# Binder substitutions against a Schleiferilactobacillus NlpC/P60 protein

The target is an NlpC/P60 domain-containing protein from Schleiferilactobacillus.

Target sequence: MTKSINLDQVIGYMVVLQSHRITYSMAGSRTGADGTADCSGALYAALRAGGATDAGYVLDTDTLPAWLAYNGFIEIASNGAWSAQRGDVFIWGEKSQSAGGNGHTGIFVNEREIINCNYPENGIAIDQYHAFWEKAHRPYYRAYRYDAANARANQQVLDK

Starting minibinder: NKYKNFAFNIAVAKAAVVLGQAAKKAKEAGFVEEAEKDIKKAAKNEKKELKKALKEAFPDVYDSMDEEDEKDLEKRFDKMLKMILRELKRQ

Structure prediction before any mutation:
């Protein structure tokens, strides 16, 4: 039986990285292991702490969507309105053009706030999503929501 | 379109997890150069397995694919493979 993702553990891990004063860098461990992380590396590490499968490498914003789907996340918005909730993951940037410094990602701690590793704040911060998105000039976005039943169904299909 | 995107992501992720975990094991064992060759060779097989996985799990998606869809599926896989190989060689 594969382990379902515990979103509270995911968010808690981001808070732990914040408490350790992890700084922003795309060049280091990307996960916080060396004291530095980037947006997708921190999120990957947090999802792993919450039970997501080992991808074998640290993902970026171009490779996260497939792995999120594999782990039971459903894409619930593609540049359209949605009512965010705790545990929703956002990815900024056009499909296949978001890697490196061209996109951003994080996880909602509630309907309005995200916890994310970002360059302007040099590490992990809790930000007001809408204001942060507006400050970034309203980039194209996708949103993903975890569904435990979907995760279980996908594993059964894939284990053939 | 949403359903097709989901199905493509699932198939690509399955193949990429197989290769990524193999690369991680080889890196841990110190056989990076041999592993790069082996991963590239295995990737040809995993591309075949992408279409098979789609046909089995998402037959309507498989049956409706056009040439642009096939290019899109392979592009997603190639991006993940590139990341796997980059990470294999990283300290």
């Amino acid at each position: 039986m594969t382990k379902s993702i515990n979103l509270d553990q995911v968010i808690g891990y981001m808070v732990v990285l914040q408490s350790h004063r992890i700084t922003y860098s795309m060049a280091g461990s990307r996960t916080g292991a060396d004291g530095t992380a980037d947006c997708s590396g921190a999120l990957y590490a947090a999802l792993r702490a919450g039970g997501a499968t080992d991808a074998g490498y640290v993902l970026d914003t171009d490779t996260l969507p497939a792995w999120l789907a594999y782990n039971g996340f459903i894409e619930i918005a593609s540049n359209g309105a949605w009512s965010a909730q705790r545990g929703d993951v956002f990815i900024w940037g056009e499909k296949s053009q978001s890697a490196g410094g061209n996109g951003h990602t994080g996880i909602f701690v509630n309907e309005r706030e995200i916890i994310n590793c970002n360059y302007p704040e040099n590490g992990i911060a809790i930000d007001q999503y809408h204001a942060f998105w507006e400050k970034a000039h309203r980039p194209y976005y996708r949103a993903y929501r975890y569904d435990a039943a979907n995760a279980r169904a996908n594993q059964q299909v894939l284990d053939k | 379109n949403k359903y097709k995107n989901f199905a493509f992501n699932i198939a690509v992720a399955k193949a990429a997890v197989v290769l990524g975990q193999a690369a991680k094991k080889a890196k841990e064992a110190g056989f990076v150069e041999e592993a790069e060759k082996d991963i590239k060779k295995a990737a040809k097989n995993e591309k075949k397995e992408l279409k098979k996985a789609l046909k089995e799990a998402f037959p309507d998606v498989y049956d409706s694919m056009d040439e642009e869809d096939e290019k899109d599926l392979e592009k997603r896989f190639d991006k993940m493979l590139k990341m796997i190989l980059r990470e294999l060689k990283r300290q």

All structures and binding changes here are computational predictions, not measurements.

## N9W

In the N9W mutant, predicted recognition of the target is far poorer than in the starting design. Asn9, on binder helix 1, rests against the target's Ala66. With tryptophan there, the binder cannot be placed reliably, perhaps because the large ring lacks room. The starting design remains the incumbent, our best so far.

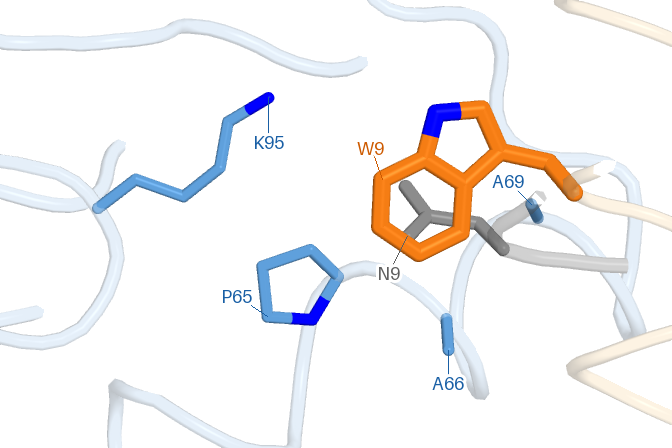
N9W, with the old side chain in gray, the new one in orange, and target residues Pro65, Ala66, Ala69 and Lys95 in blue. Dashes in these pictures mark polar contacts in a single prediction; the discussion ignores those that don't recur across predictions.

## M83S

In our computational screen, M83S is predicted to leave binding about the same. Met83, on binder helix 4, lies against target Tyr57, Asp60 and Thr63. Serine trades that packing for a hydrogen bond to Asp60. Some neighboring packing also goes, but new salt bridges from binder Arg86 and Glu87 may compensate. The incumbent keeps methionine.

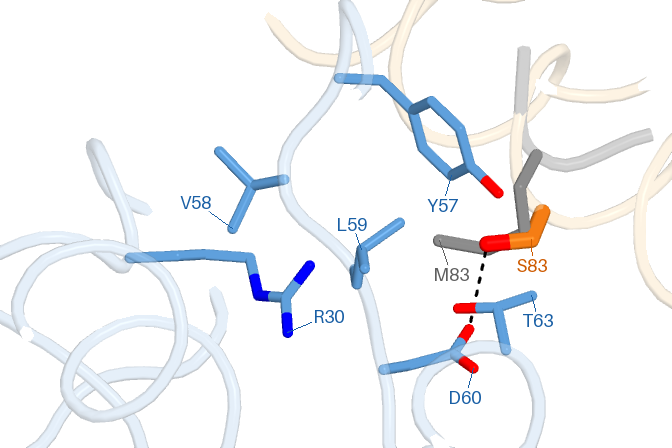
M83S beside target Arg30, Tyr57, Asp60 and Thr63.

## M80A

Carrying M80A, the binder improves on the incumbent in predicted binding. Met80, on helix 4, presses against target Thr63, whereas alanine only grazes Thr63 and Tyr57. Less contact does not obviously explain a gain, though a small side chain may let the helix settle more comfortably. Ala80 is carried forward.

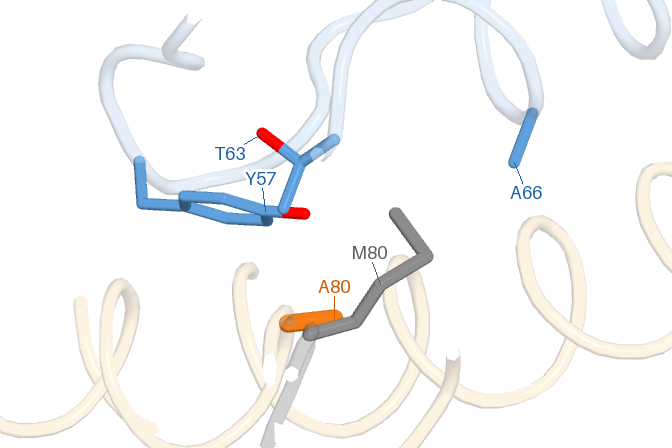
M80A with target Tyr57, Thr63 and Ala66.

## K14Y

With K14Y, modelled recognition is much poorer than the incumbent's. Lys14, on binder helix 1, lies against target Leu158 and hydrogen-bonds to its backbone. The mutant yields no trustworthy complex, suggesting that a rigid ring is a poor stand-in for the flexible, charged lysine.

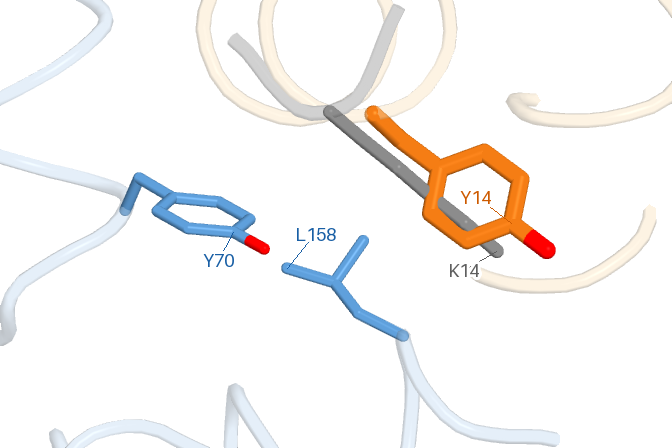
K14Y overlaid on the earlier design's pose, with target Tyr70 and Leu158.

## K14V

Our screen predicts that K14V greatly weakens binding. Valine lacks both the charge and the reach of the lysine that meets target Leu158, and its branched shape is less at home in a helix. Any of these could matter, but the mutant's placement is too uncertain to tell.

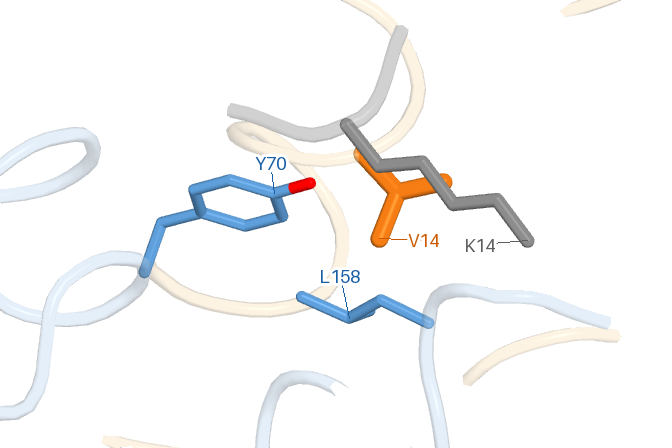
K14V near target Tyr70 and Leu158.

## Q21F

Carrying Q21F, the binder is severely impaired in predicted binding. Gln21, on helix 1, hydrogen-bonds to the backbone of target Asp54. No convincing bound arrangement emerges with phenylalanine, plausibly because it adds bulk and cannot make that bond. Glutamine stays.

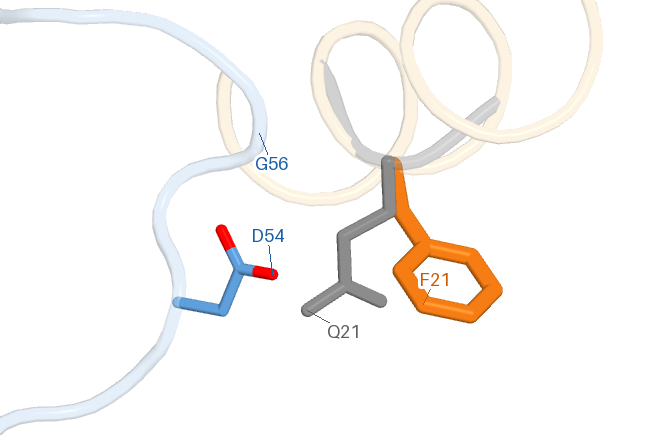
Q21F beside target Asp54 and Gly56.

## A57E

In the A57E mutant, computed recognition is poorer than in the incumbent. Ala57, on binder helix 2, just brushes target Val157, while glutamate lies against both Val157 and Lys160. The cost of putting a charge beside nonpolar valine may outweigh the added contact, and alanine is retained.

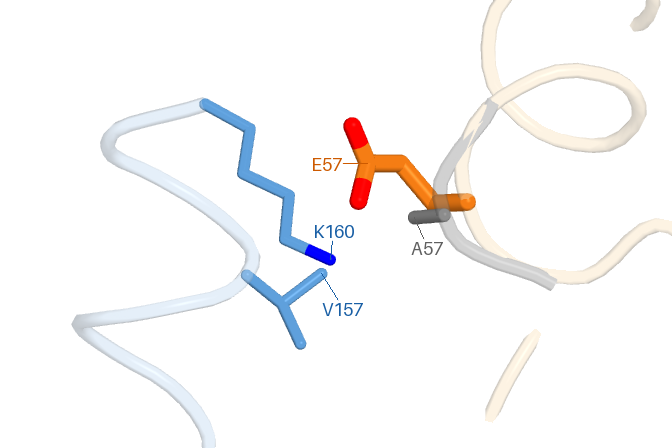
A57E with target Val157 and Lys160.

## A53F

A53F is predicted to strengthen binding. Ala53, also on binder helix 2, makes no consistent contact, but phenylalanine reaches target Val157 and Leu158. Covering this hydrophobic pair probably accounts for the gain, which comes even though binder Lys14 loses its hydrogen bond to the Leu158 backbone. This mutant becomes the incumbent.

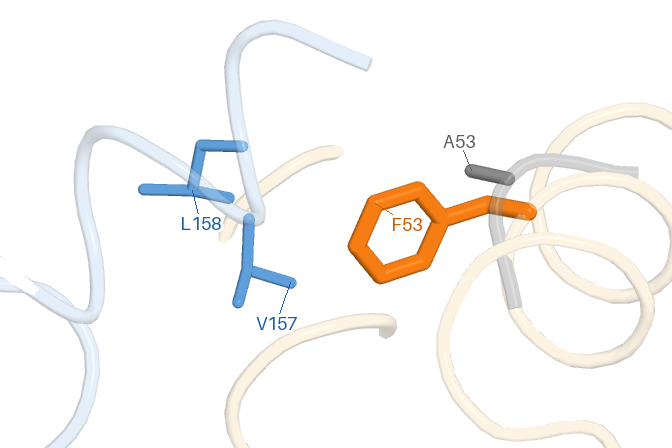
A53F with target Val157 and Leu158.

## K75H

Carrying K75H, the binder is essentially unchanged in expected binding. Either side chain at this helix 4 position only skims target Ser96. Elsewhere, a salt bridge forms between binder Glu87 and target Arg30, while the bridge between binder Asp72 and target Lys95 disappears. The substitution is not kept.

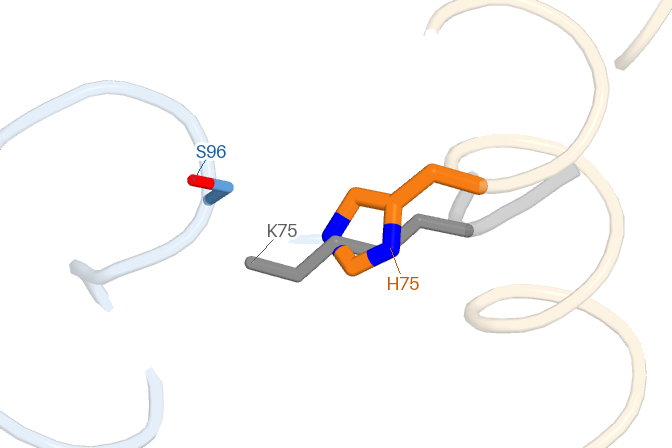
K75H near target Ser96.

## G20L

With G20L, predicted recognition falls far below the incumbent's. Gly20, on binder helix 1, lightly touches a target loop at Ala55, Gly56 and Tyr57. The leucine mutant has no dependable docked position, so glycine's lack of a side chain may be what allows this close approach.

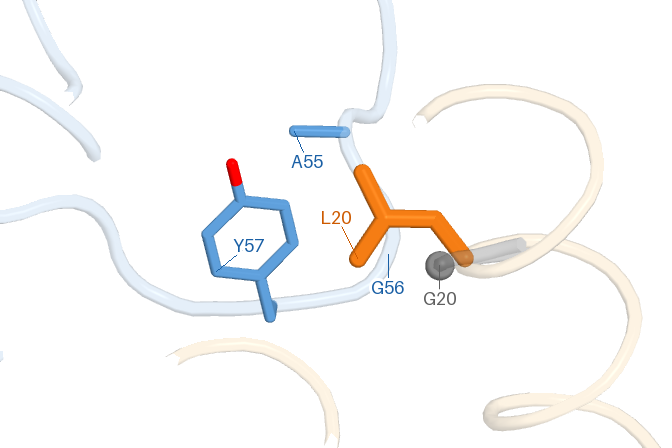
G20L overlaid on the earlier design's pose, with target Ala55, Gly56 and Tyr57.

## K14M

In our screen, K14M is predicted to weaken binding sharply. The incumbent's Lys14 still leans on target Leu158, and methionine offers a similarly flexible chain, yet the complex cannot be modelled with confidence. This hints that lysine's charged tip matters even without its earlier hydrogen bond.

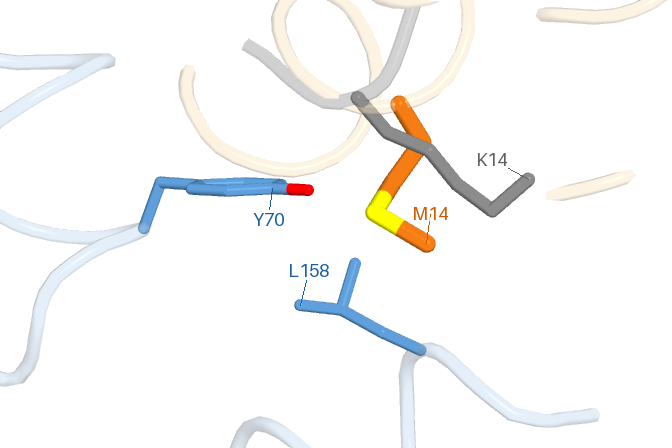
K14M overlaid on the earlier design's pose, beside target Tyr70 and Leu158.

## K14W

Carrying K14W, the binder is heavily impaired in computed binding. The lysine's contact with target Leu158 again gives way to an uncertain complex. Tyrosine, valine, methionine and tryptophan differ in shape but all remove a positive charge, a possible common cause that the contacts do not explain. Lys14 stays.

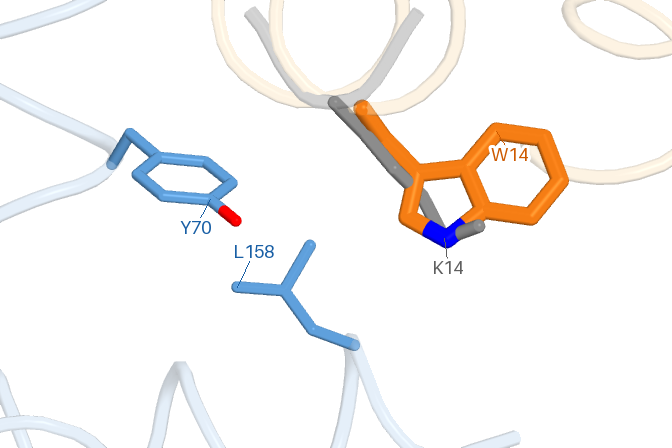
K14W overlaid on the earlier design's pose, near target Tyr70 and Leu158.

## F58Y

In the F58Y mutant, predicted recognition is improved over the incumbent. This binder loop residue sits against target Val157 before and after. The added hydroxyl might suit a partly exposed site, but the contacts show no reason for the gain. Tyr58 is carried forward.

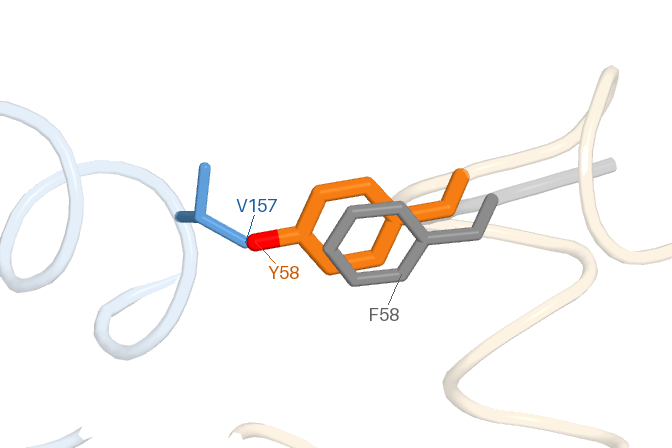
F58Y beside target Val157.

## I84V

Our screen predicts that I84V weakens binding. Both side chains at this helix 4 position meet target Tyr57, and in the mutant binder Ala16 touches that tyrosine too. Valine is a carbon smaller and may fit the ring less snugly. The incumbent keeps isoleucine.

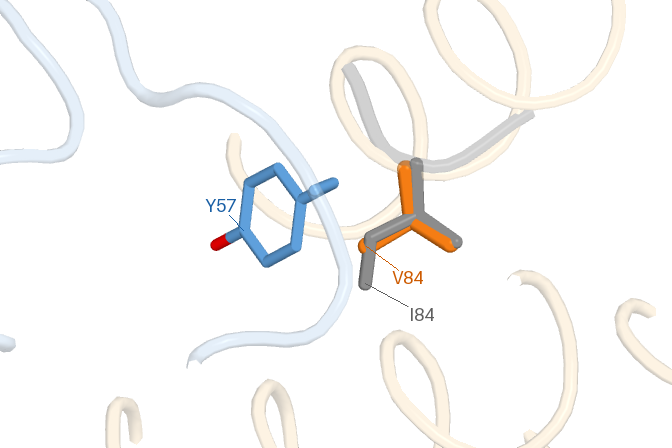
I84V beside target Tyr57.

## N5E, A13G and A80L

Carrying N5E, A13G and A80L, the binder is greatly impaired in predicted binding. On helix 1, Asn5 hardly contacts target Glu75 and Lys95, whereas Glu5 forms a salt bridge with Lys95 but approaches the like-charged Glu75. Gly13 gives up alanine's packing against target Ala66 and Tyr70. On helix 4, Leu80 adds bulk yet only grazes target Tyr57.

Charge repulsion could contribute, as could enlarging a position where alanine outperforms methionine. The simultaneous substitutions prevent assigning blame.

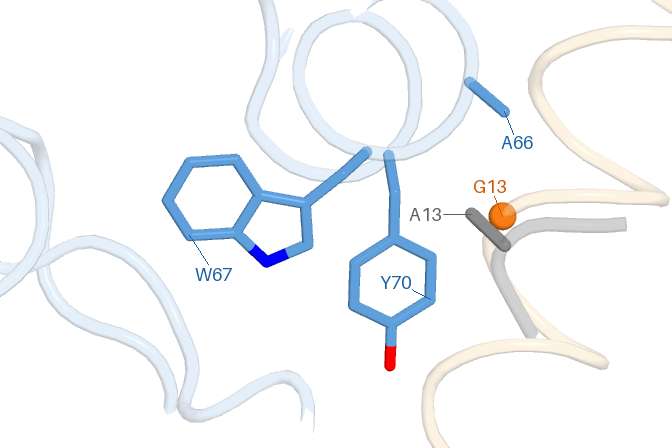
A13G with target Ala66, Trp67 and Tyr70.

## I10L

With I10L, modelled recognition improves over the incumbent. Ile10, on binder helix 1, contacts target Ala69 and Asn154 at this stage. Leucine keeps both and also reaches Leu158, so its shape seems a better fit. Binder Arg90 loses its hydrogen bond to the backbone of target Gly28, but the mutant becomes the incumbent.

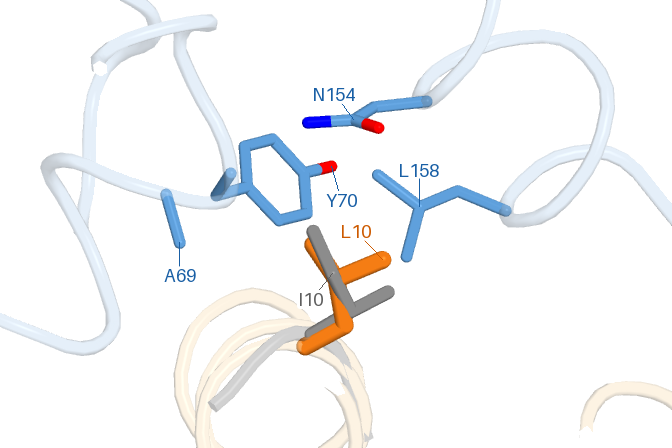
I10L among target Ala69, Tyr70, Asn154 and Leu158.

## N9D, K24Y and M83N

Together, N9D, K24Y and M83N are predicted to weaken binding greatly. On binder helix 1, Asp9 still meets target Ala66 but brings a charge to that nonpolar contact. Tyr24 stays against target Gly56 while losing lysine's salt bridge to Asp54. On helix 4, Asn83 keeps contact with target Tyr57 and adds hydrogen bonds to Thr63 and the backbones of Val58 and Asp60.

Those bonds may fail to repay the charge changes on helix 1, though no substitution is isolated here. None is kept.

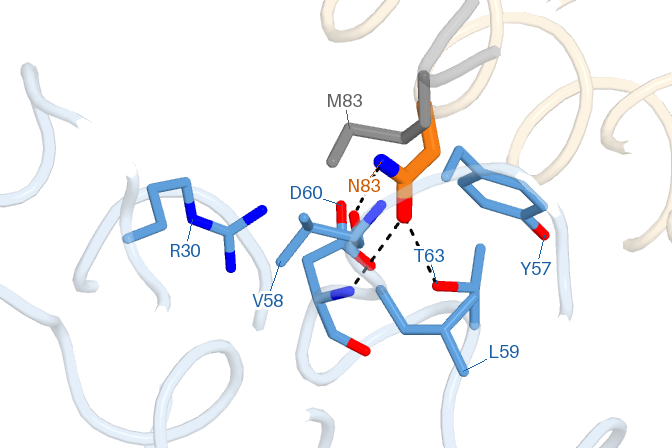
M83N with target Tyr57, Val58, Asp60 and Thr63.

## F6Y, A13G and K79Y

Carrying F6Y, A13G and K79Y, the binder surpasses the incumbent in predicted binding. On helix 1, Tyr6 preserves phenylalanine's contact with target Ala69 and adds hydrogen bonds to Asn150 and Asn154. On helix 4, Lys79's salt bridge to target Asp62 and hydrogen bond to the Ser96 backbone are lost. Tyr79 instead hydrogen-bonds to Asp60 and lies across Asp60, Asp62 and Thr63.

Gly13 again loosens its contact with target Ala66 and Tyr70, while binder Leu10 and Lys14 now meet Tyr70. The tyrosines plausibly help by combining packing with hydrogen bonding, but credit belongs to the set, and all three are kept. Since A13G appears in both a favored and a disfavored mutant, its own effect is unresolved.

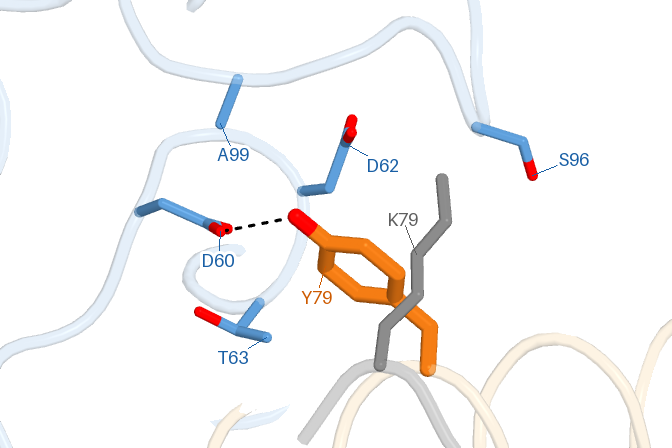
K79Y with target Asp60, Asp62, Thr63, Ser96 and Ala99.

## What this target wants from a binder

The best design combines F6Y, I10L, A13G, A53F, F58Y, K79Y and M80A. It is predicted to bind far better than the start, with a confidently modelled interface.

Final sequence: NKYKNYAFNLAVGKAAVVLGQAAKKAKEAGFVEEAEKDIKKAAKNEKKELKKFLKEAYPDVYDSMDEEDEKDLEKRFDYALKMILRELKRQ

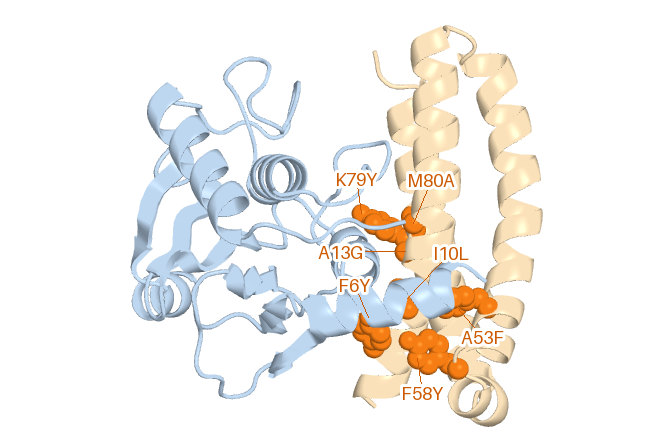
The final complex, with the target in pale blue, the binder in pale orange, and side chains that differ from the start as orange spheres.

The predictions favor an interface carried by binder helices 1 and 4, with support from helix 2. Hydrophobic side chains suit binder positions 10, 17 and 53, which together cover target Tyr70, Val157 and Leu158. Isoleucine is preferred to valine at binder position 84, against target Tyr57. Tyrosines at binder positions 6 and 79, tested only together and alongside Gly13, suit the polar patches around target Asn154 and Asp60.

They also favor keeping binder Lys14, along with Gln21 and probably Lys24 as polar partners for target Asp54, and small residues at binder positions 20 and 80. What they disfavor in the binder is bulk at positions 9, 20 and 21, aromatic or hydrophobic replacements for Lys14, and glutamate at position 57, beside the target's hydrophobic patch.